Client: Which surface does this 71-residue minibinder cover on its target, the acyl-CoA thioester hydrolase YbgC from Burkholderiales?

Target: MTRHAGPELATTPPSPATQSPQGHAPQSAANSSVDAGADAAGGTQHRWSVRVYWEDTDAGGIVYYANYLKFFERARTEWLRQLGLEQQVLRQRHGGMFVVAEAHVRYLRPARLDDALHIVTTSTELGRASVTLAQRAEHTDGTVLCAGQVRIGWVEVATLRPARLPSELARALAPLATDSARTPS

Starting binder: GEYTLEEMQAFARELREKAKKKGLDLKATVEQANPNKPDPFFGPVGGITLSLVSEDAVKLHAFIQELIREQ

Predicted complex (target, then binder):
Amino acid sequence: MTRHAGPELATTPPSPATQSPQGHAPQSAANSSVDAGADAAGGTQHRWSVRVYWEDTDAGGIVYYANYLKFFERARTEWLRQLGLEQQVLRQRHGGMFVVAEAHVRYLRPARLDDALHIVTTSTELGRASVTLAQRAEHTDGTVLCAGQVRIGWVEVATLRPARLPSELARALAPLATDSARTPS
Amino acid sequence: GEYTLEEMQAFARELREKAKKKGLDLKATVEQANPNKPDPFFGPVGGITLSLVSEDAVKLHAFIQELIREQ
């Protein structure tokens, strides 16, 4: 059935592809950074850069509210990747995955098509089965557009039940948490 | 730019309705900017605050994924 003799055979000038510098794919890891920025939680922050694309906006030309949650999710993915934690590998190795268990989000100001944003993520608390993060979307001038606190919990993929963080994850995440994580052994 | 009051109220209403359909209890509050009582971190800006908590984190996660896809 897939006899759509493809565009790949057609050819040569994918002119649009040469103008897609905003695709995220070639720059996602390069757009990540860690610094001890001015976060209310005081932790080391991860920064991920994103440009608002047409599909992120509604008819009025501003970012639709759910797309801030999309930006936060992608930033969490890049934050984990920078720690050496690839979610598909973790799933294969440990049989689990992160899910959002709790979210508190404040929408303060709209973003518009072509805006360049920084998504800032800071780990604020490490629990036995979850990690709590502060995440915010800022214009490059530091103006905060959306700010939130998100708790991601670890679940077994086969049962979808909460489970303790594997030791590998707990060790990778512990240096980033604030010192409220006093776990007896 | 800031959100208008009408925009914030519409966002909050839409989110509450969608969460209710999925059996989730979402708290959404709308605040107008108040120069006399500025937020200590964000200043005198209004906004919409969402609080999403569920005993079933997988259901909450699925709801968030659905919100993202419905654009």
């Amino acid at each position: 059935m897939t006899r759509h003799a493809g565009p790949e055979l057609a050819t040569t000038p994918p002119s649009p592809a040469t103008q897609s510098p905003q695709g995220h794919a070639p720059q996602s890891a390069a757009n990540s950074s860690v610094d001890a920025g001015a976060d209310a939680a005081g932790g080391t922050q991860h920064r991920w850069s994103v440009r608002v694309y047409w599909e992120d906006t509604d008819a009025g030309g501003i970012v639709y509210y759910a797309n801030y949650l999309k930006f936060f999710e992608r930033a969490r993915t890049e934050w984990l990747r920078q720690l050496g934690l690839e979610q598909q590998v973790l799933r294969q190795r440990h049989g689990g995955m992160f899910v959002v268990a709790e979210a508190h989000v404040r929408y303060l100001r709209p973003a518009r098509l072509d805006d360049a944003l920084h998504i800032v993520t800071t780990s604020t608390e490490l629990g036995r089965a979850s990690v709590t993060l502060a995440q915010r979307a800022e214009h490059t001038d530091g103006t905060v557009l959306c700010a939130g606190q998100v708790r991601i919990g670890w679940v077994e993929v086969a049962t979808l039940r909460p489970a303790r963080l594997p030791s590998e994850l707990a060790r990778a995440l512990a240096p980033l948490a604030t010192d409220s994580a006093r776990t007896p052994s | 730019g800031e959100y208008t009051l009408e925009e914030m109220q519409a966002f909050a209403r839409e989110l509450r309705e969608k969460a209710k359909k999925k059996g989730l209890d979402l708290k959404a509050t709308v605040e107008q900017a108040n120069p006399n009582k500025p937020d200590p971190f964000f200043g005198p800006v209004g906004g919409i605050t969402l609080s999403l908590v569920s005993e079933d984190a997988v259901k909450l996660h699925a709801f968030i994924q659905e919100l993202i896809r419905e654009q």

Consultant: It covers an exposed strand and the neighbouring helix and loops. The binder's second strand pairs with the backbone of target Ala103, Val105 and Tyr107. Its helices meet target Tyr65, Leu69 and Val100, and a loop reaches target Arg106. All structures and outcomes here are computed predictions, untested by experiment.

Client: Is binding to the target diminished in the F11Y+Q71N design?

Consultant: No, predicted binding is greatly enhanced. In the binder's first helix, Tyr11 uses its new hydroxyl to hydrogen-bond with target Asp58, and meets target Ile62 and Tyr64 as well as Tyr65. The shorter Asn71, at the binder's end, loses a backbone bond to target Glu55 but still bonds to Asn67. Either change could be responsible, and both carry forward in the best design so far.

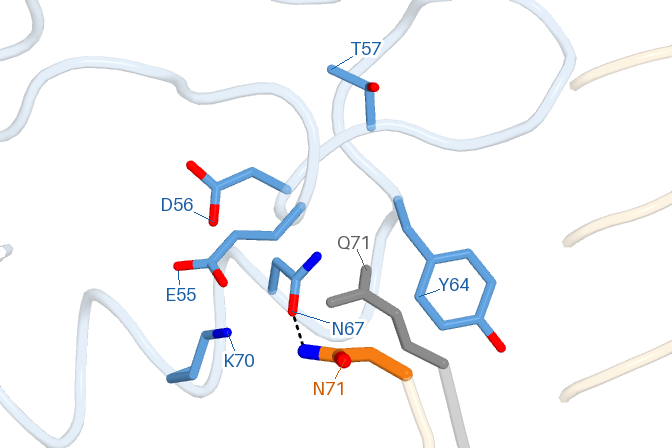
Q71N, with the old side chain gray, the new one orange, and target residues including Glu55, Tyr64 and Asn67 blue. Each close-up shows one of several predicted models, with close polar atoms joined by dashes; the text goes by what most predictions agree on, which may be fewer bonds.

Client: Describe the binding consequence of adding L50F+L67D.

Consultant: None, as modelled. Binder Phe50 keeps leucine's backbone bond to target Val105 and its contact with Tyr107, but loses Tyr65. In the second helix, Asp67 only grazes target Ala66, where leucine rests more fully. The binder shifts, and neither change is kept.

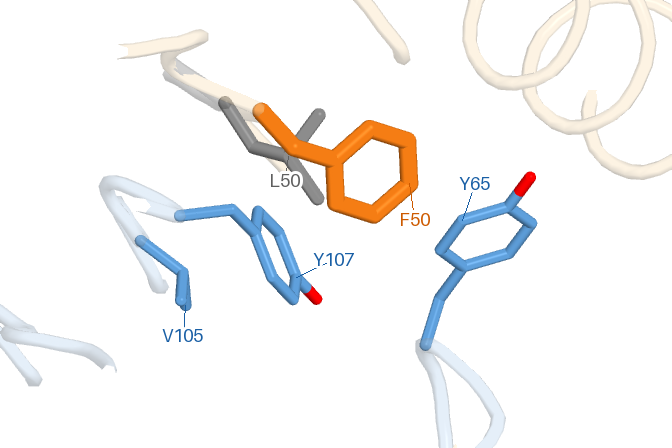
L50F beside target Tyr65, Val105 and Tyr107.

Client: Is G1Q+V45P favourable or unfavourable for binding?

Consultant: Favourable, the prediction says. Binder residue 1 remains at the fringe, while Pro45 gives up valine's backbone bond to target Arg106 and merely brushes Leu108. Elsewhere, binder Met8 gains target Tyr65 and Tyr107, and binder Tyr11 loses its hydrogen bond. Proline may stiffen the loop helpfully, but the local contacts don't explain the gain. With both changes, this becomes the best design so far.

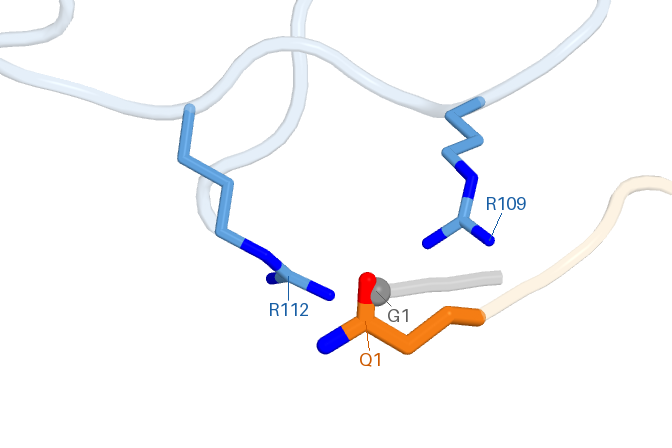
G1Q near target Arg109 and Arg112.

Client: Does Y3E+F41V still hold onto the target as well as before?

Consultant: Yes, just as well in the prediction. Binder Tyr3 lies against target Tyr65 and the stretch from Tyr107 to Pro110, whereas Glu3 finds no lasting partner. Binder Val41 keeps target Gln149 but loses Thr124 and Ala134. Both loop rings seem dispensable despite their broad contact. The best design so far stands.

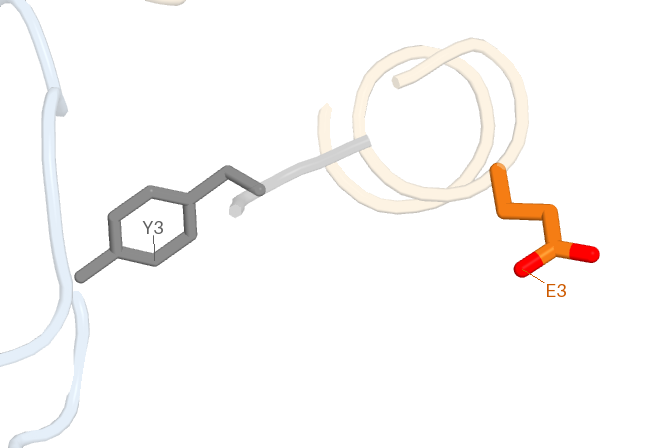
Y3E, with the old binder laid onto the new pose and no target residue close enough to draw.

Client: Does F41R+L52F diminish binding?

Consultant: No, it is predicted to be undiminished. Binder Arg41 trades the ring's packing for a hydrogen bond to target Gln149. On the binder's strand, Phe52 retains the backbone bond to target Ala103 and reaches Leu69, so a larger hydrophobic group appears to fit. Neither change is adopted.

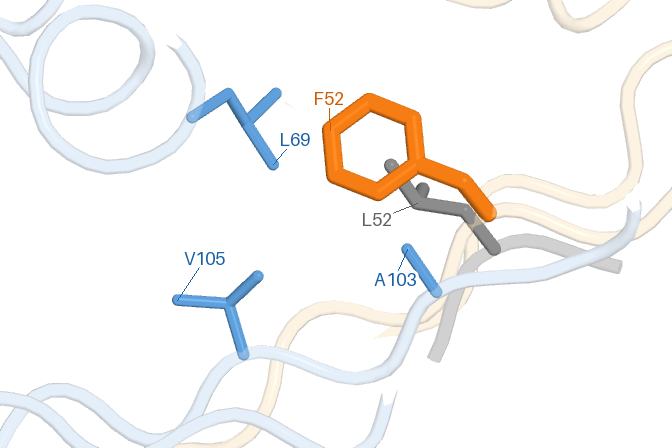
L52F among target Leu69, Ala103 and Val105.

Client: What is the effect of S54T+N71L?

Consultant: None is predicted. Binder Thr54, like serine, only skims target Ala101. Binder Leu71 extends its contact from target Tyr64 to Ala66, Asn67 and Lys70, but packing may count for little at a chain end. Both are set aside.

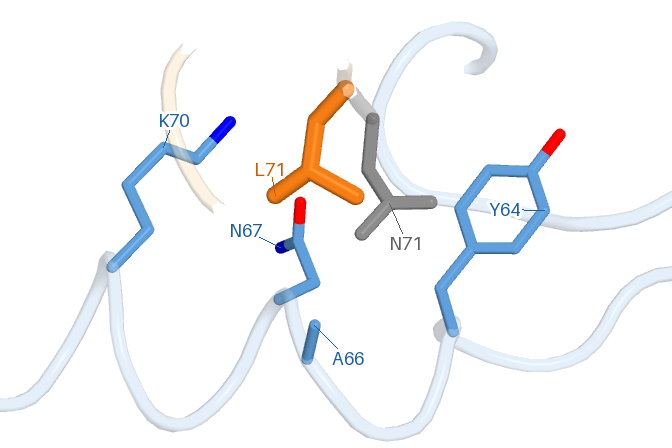
N71L with target Tyr64, Ala66, Asn67 and Lys70.

Client: State whether Y3S+L52R is favourable or unfavourable.

Consultant: Strongly unfavourable for predicted binding. Binder Ser3 loses most of tyrosine's contacts, but since glutamate is tolerated there, Arg52 is the likelier cause. It replaces leucine's pairing with target Ala103 by a bond to the Ala101 backbone, and brings positive charge near target Arg151. The binder shifts, plausibly through repulsion and disturbed pairing.

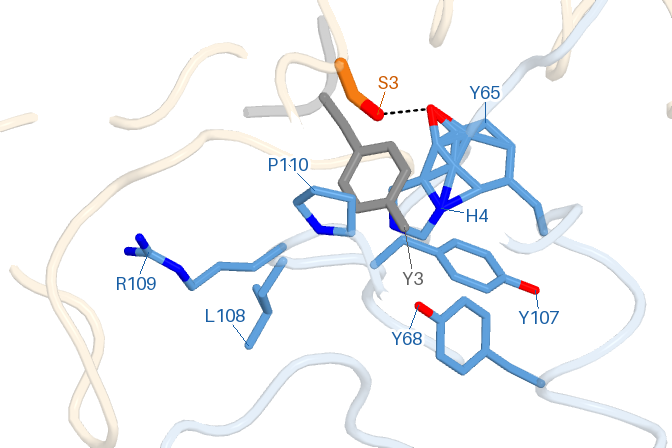
Y3S near target Tyr65, Tyr107, Leu108, Arg109 and Pro110.

Client: Does F41N+Q65R hold on as well as the best design so far?

Consultant: Yes, it is expected to hold equally well. Of the ring's target partners, binder Asn41 keeps only Gln149. In the second helix, Gln65 has faint contact with target Glu73, and Arg65 forms nothing stable despite its complementary charge. Neither carries forward.

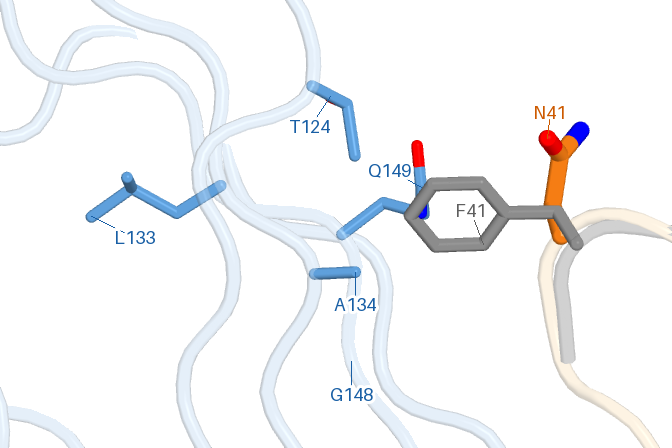
F41N near target Thr124, Ala134 and Gln149.

Client: Is binding diminished with E7H+D39I?

Consultant: Yes, modelled binding is diminished. Binder residue 7 hardly meets target Tyr65 in either form. Binder Ile39 cannot make aspartate's salt bridge to target Arg106, and nearby Phe41 loses target Ala134 and Gln149. A hydrophobic residue may unsettle this loop, though the changes aren't separated.

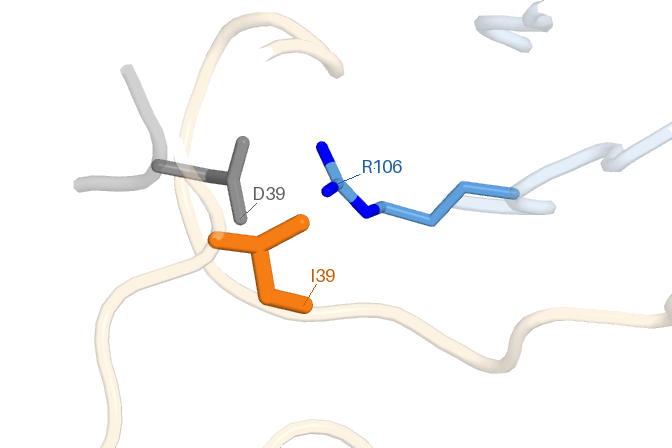
D39I beside target Arg106.

Client: Give me a verdict on the consequence of I48L+H61T.

Consultant: Neutral, by prediction. Binder Leu48 preserves the backbone pairing with target Tyr107. In the second helix, Thr61 does what histidine does, touching target Val99 and bonding to the Val100 backbone. Those preserved interactions probably explain the tie, and the best design so far stays.

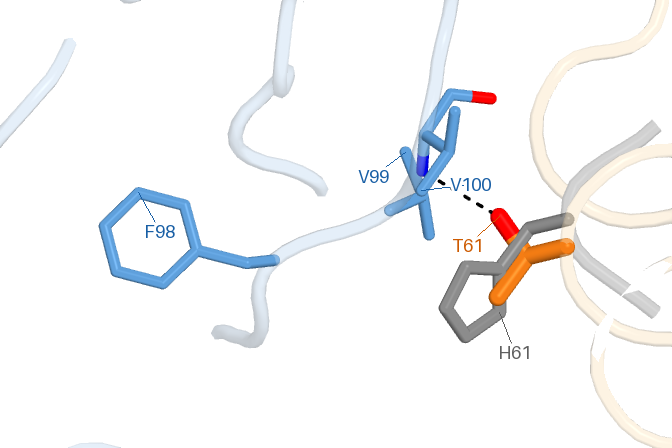
H61T with target Phe98, Val99 and Val100.

Client: Is F42W+L52N favourable or unfavourable?

Consultant: Unfavourable, with a large predicted loss. Binder Trp42 occupies much the same patch as phenylalanine, gaining target His104 and losing Gln149. Binder Asn52 loses the backbone bond to target Ala103. Asparagine is polar and a poor strand former, so, as with arginine, position 52 is the main suspect, though tryptophan's bulk could contribute.

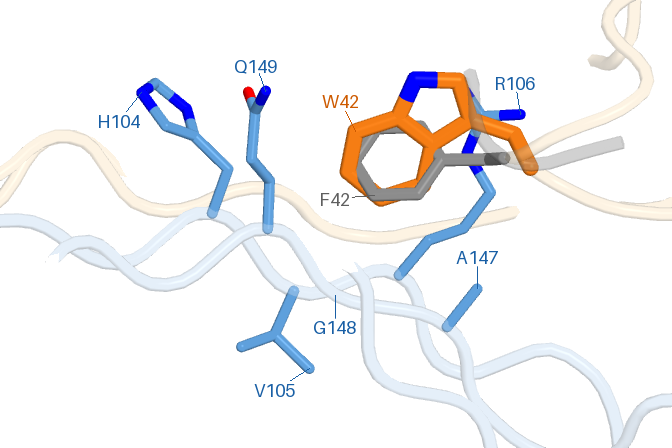
F42W against target His104, Arg106, Ala147, Gly148 and Gln149.

Client: Does A33Q+G46D hold onto the target as well as before?

Consultant: No, it is predicted to hold less well. Binder Gln33 adds a hydrogen bond to alanine's contact with target Arg106, and binder Asp46 makes a backbone bond to that arginine where glycine only brushes it. Meanwhile, binder Asp39 and Phe41 lose some packing. The loop may need its small residues more than it needs extra bonds.

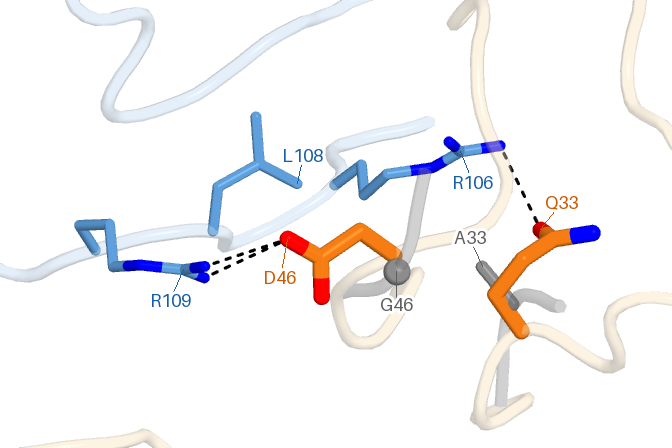
A33Q+G46D near target Arg106, Leu108 and Arg109.

Client: Is binding diminished by Q1G+N71Q?

Consultant: No, computed binding is undiminished. Both restore starting residues: binder Gly1 stays marginal, while Gln71 bonds to target Asn67 and adds contact with Ala66. This hints that the earlier gains owe more to V45P and F11Y than to the chain ends. The reversions aren't kept.

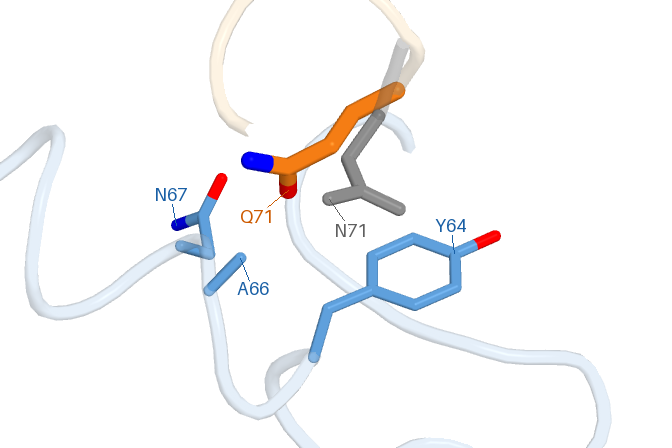
N71Q beside target Tyr64, Ala66 and Asn67.

Client: Sum up L50Y+L52F.

Consultant: Decline, and the predicted drop is large. Both binder residues keep their backbone pairing, Tyr50 still meets target Tyr107, and Phe52 adds target Leu69, so the contacts don't explain it. Phenylalanine is tolerated at each position in separate designs. Perhaps two rings crowd the same face of the strand, or tyrosine's hydroxyl is costly to bury.

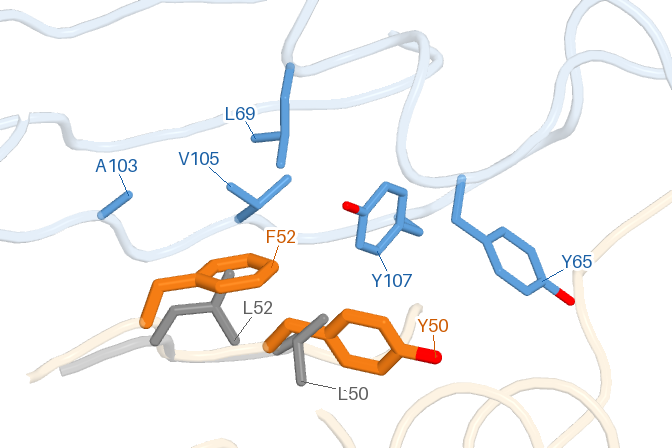
L50Y+L52F with target Tyr65, Leu69, Ala103, Val105 and Tyr107.

Client: Would you call P44I+Q65M favourable or unfavourable?

Consultant: Neither; it looks neutral in the prediction. Binder Ile44 keeps target Leu108, loses Val144 and gains a backbone bond to Arg106. Binder Met65 lies more fully against target Glu73 than glutamine does. Losses elsewhere, including binder Ile64's contact with target Leu69, may offset these gains. Neither change is retained.

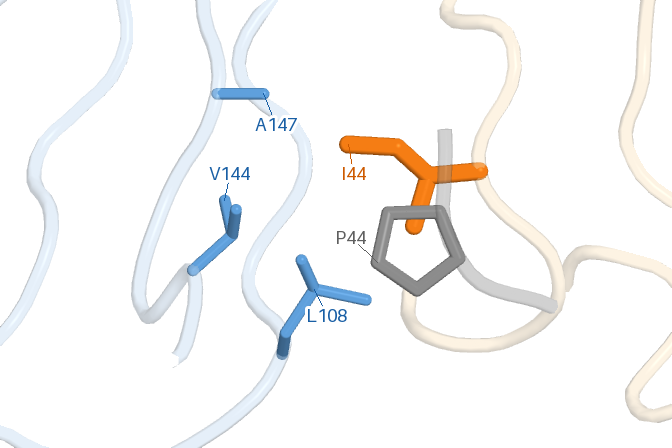
P44I near target Leu108, Val144 and Ala147.

Client: With F42L+V58I, does the binder hold on as well?

Consultant: Yes, just as well, as modelled, so the best design so far remains. Binder Leu42 covers phenylalanine's patch plus target His104, and Ile58 reaches beyond target Leu160 to Val99 and Val155. Binder Asp39 loses its salt bridge without net cost, so that bridge alone may not explain the decline with E7H+D39I.

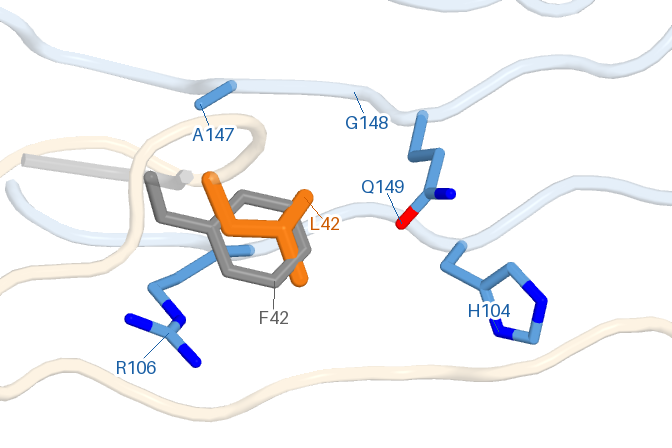
F42L against target His104, Arg106, Ala147, Gly148 and Gln149.

Client: Does Y11F+I64L diminish binding?

Consultant: No, predicted binding is about the same. Binder Phe11 keeps target Tyr65 and adds Tyr64 and Ala66, while binder Leu64 keeps target Val100 but loses Leu69. The hydroxyl at position 11 seems unnecessary in this setting, leaving the source of the F11Y+Q71N gain uncertain. Neither change is taken up.

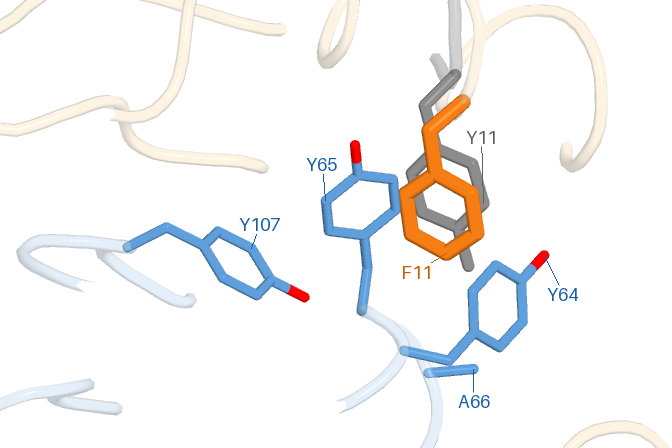
Y11F among target Tyr64, Tyr65, Ala66 and Tyr107.

Client: What is the binding consequence of Y3G+F41V?

Consultant: None, according to the prediction. Binder Gly3 loses tyrosine's contacts, and Val41 again keeps only target Gln149. The binder shifts and its Thr49 settles against target Arg106, which may compensate. These changes aren't kept either.

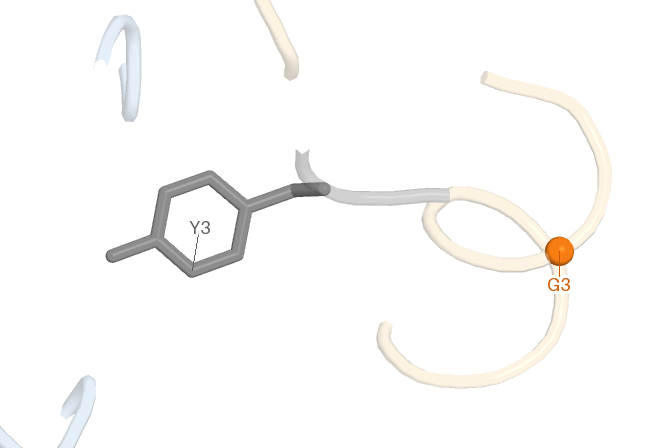
Y3G, with the old binder laid onto the new pose and no target residue near enough to show.

Client: Which design is best overall?

Consultant: The one carrying G1Q+F11Y+V45P+Q71N. It is predicted to bind far better than the start, with a confidently modelled interface.

Its sequence: QEYTLEEMQAYARELREKAKKKGLDLKATVEQANPNKPDPFFGPPGGITLSLVSEDAVKLHAFIQELIREN

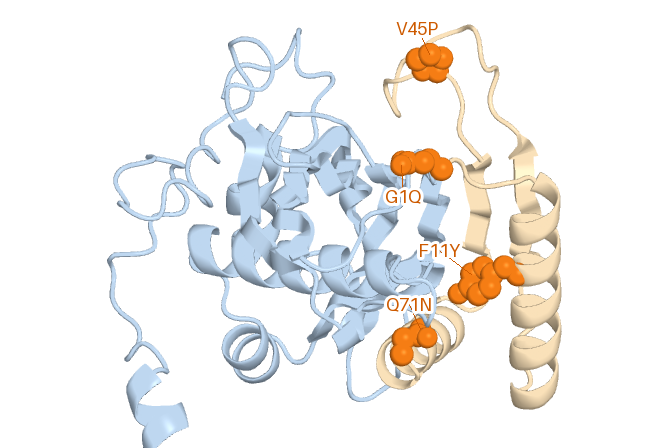
The final complex, with the target pale blue, the binder pale orange and the changed side chains as orange spheres.

Client: What does this target want from a binder?

Consultant: The predictions favour a strand whose residues 48, 50 and 52 pair with target Tyr107, Val105 and Ala103. Hydrophobic side chains suit it: isoleucine or leucine at 48, and leucine at 50 and 52, with phenylalanine tolerated at one or the other.

Around that strand, the favoured binder sets Met8 and an aromatic residue 11 against target Tyr65, and aliphatic residues 58, 64 and 68 against target Leu160, Val100 and Leu69. Its loop by target Arg106 has Ala33, Asp39, Pro45 and Gly46, with phenylalanine or leucine at 42. Binder positions 3, 41, 65 and 71 look permissive.

Because the changes come in pairs, individual preferences are inferences. Still, the predictions argue against polar or positive residues at 52, Tyr50 together with Phe52, and, less strongly, a hydrophobic residue at 39 or larger residues at both 33 and 46. They favour preserving the paired hydrophobic strand over adding contacts at the edges.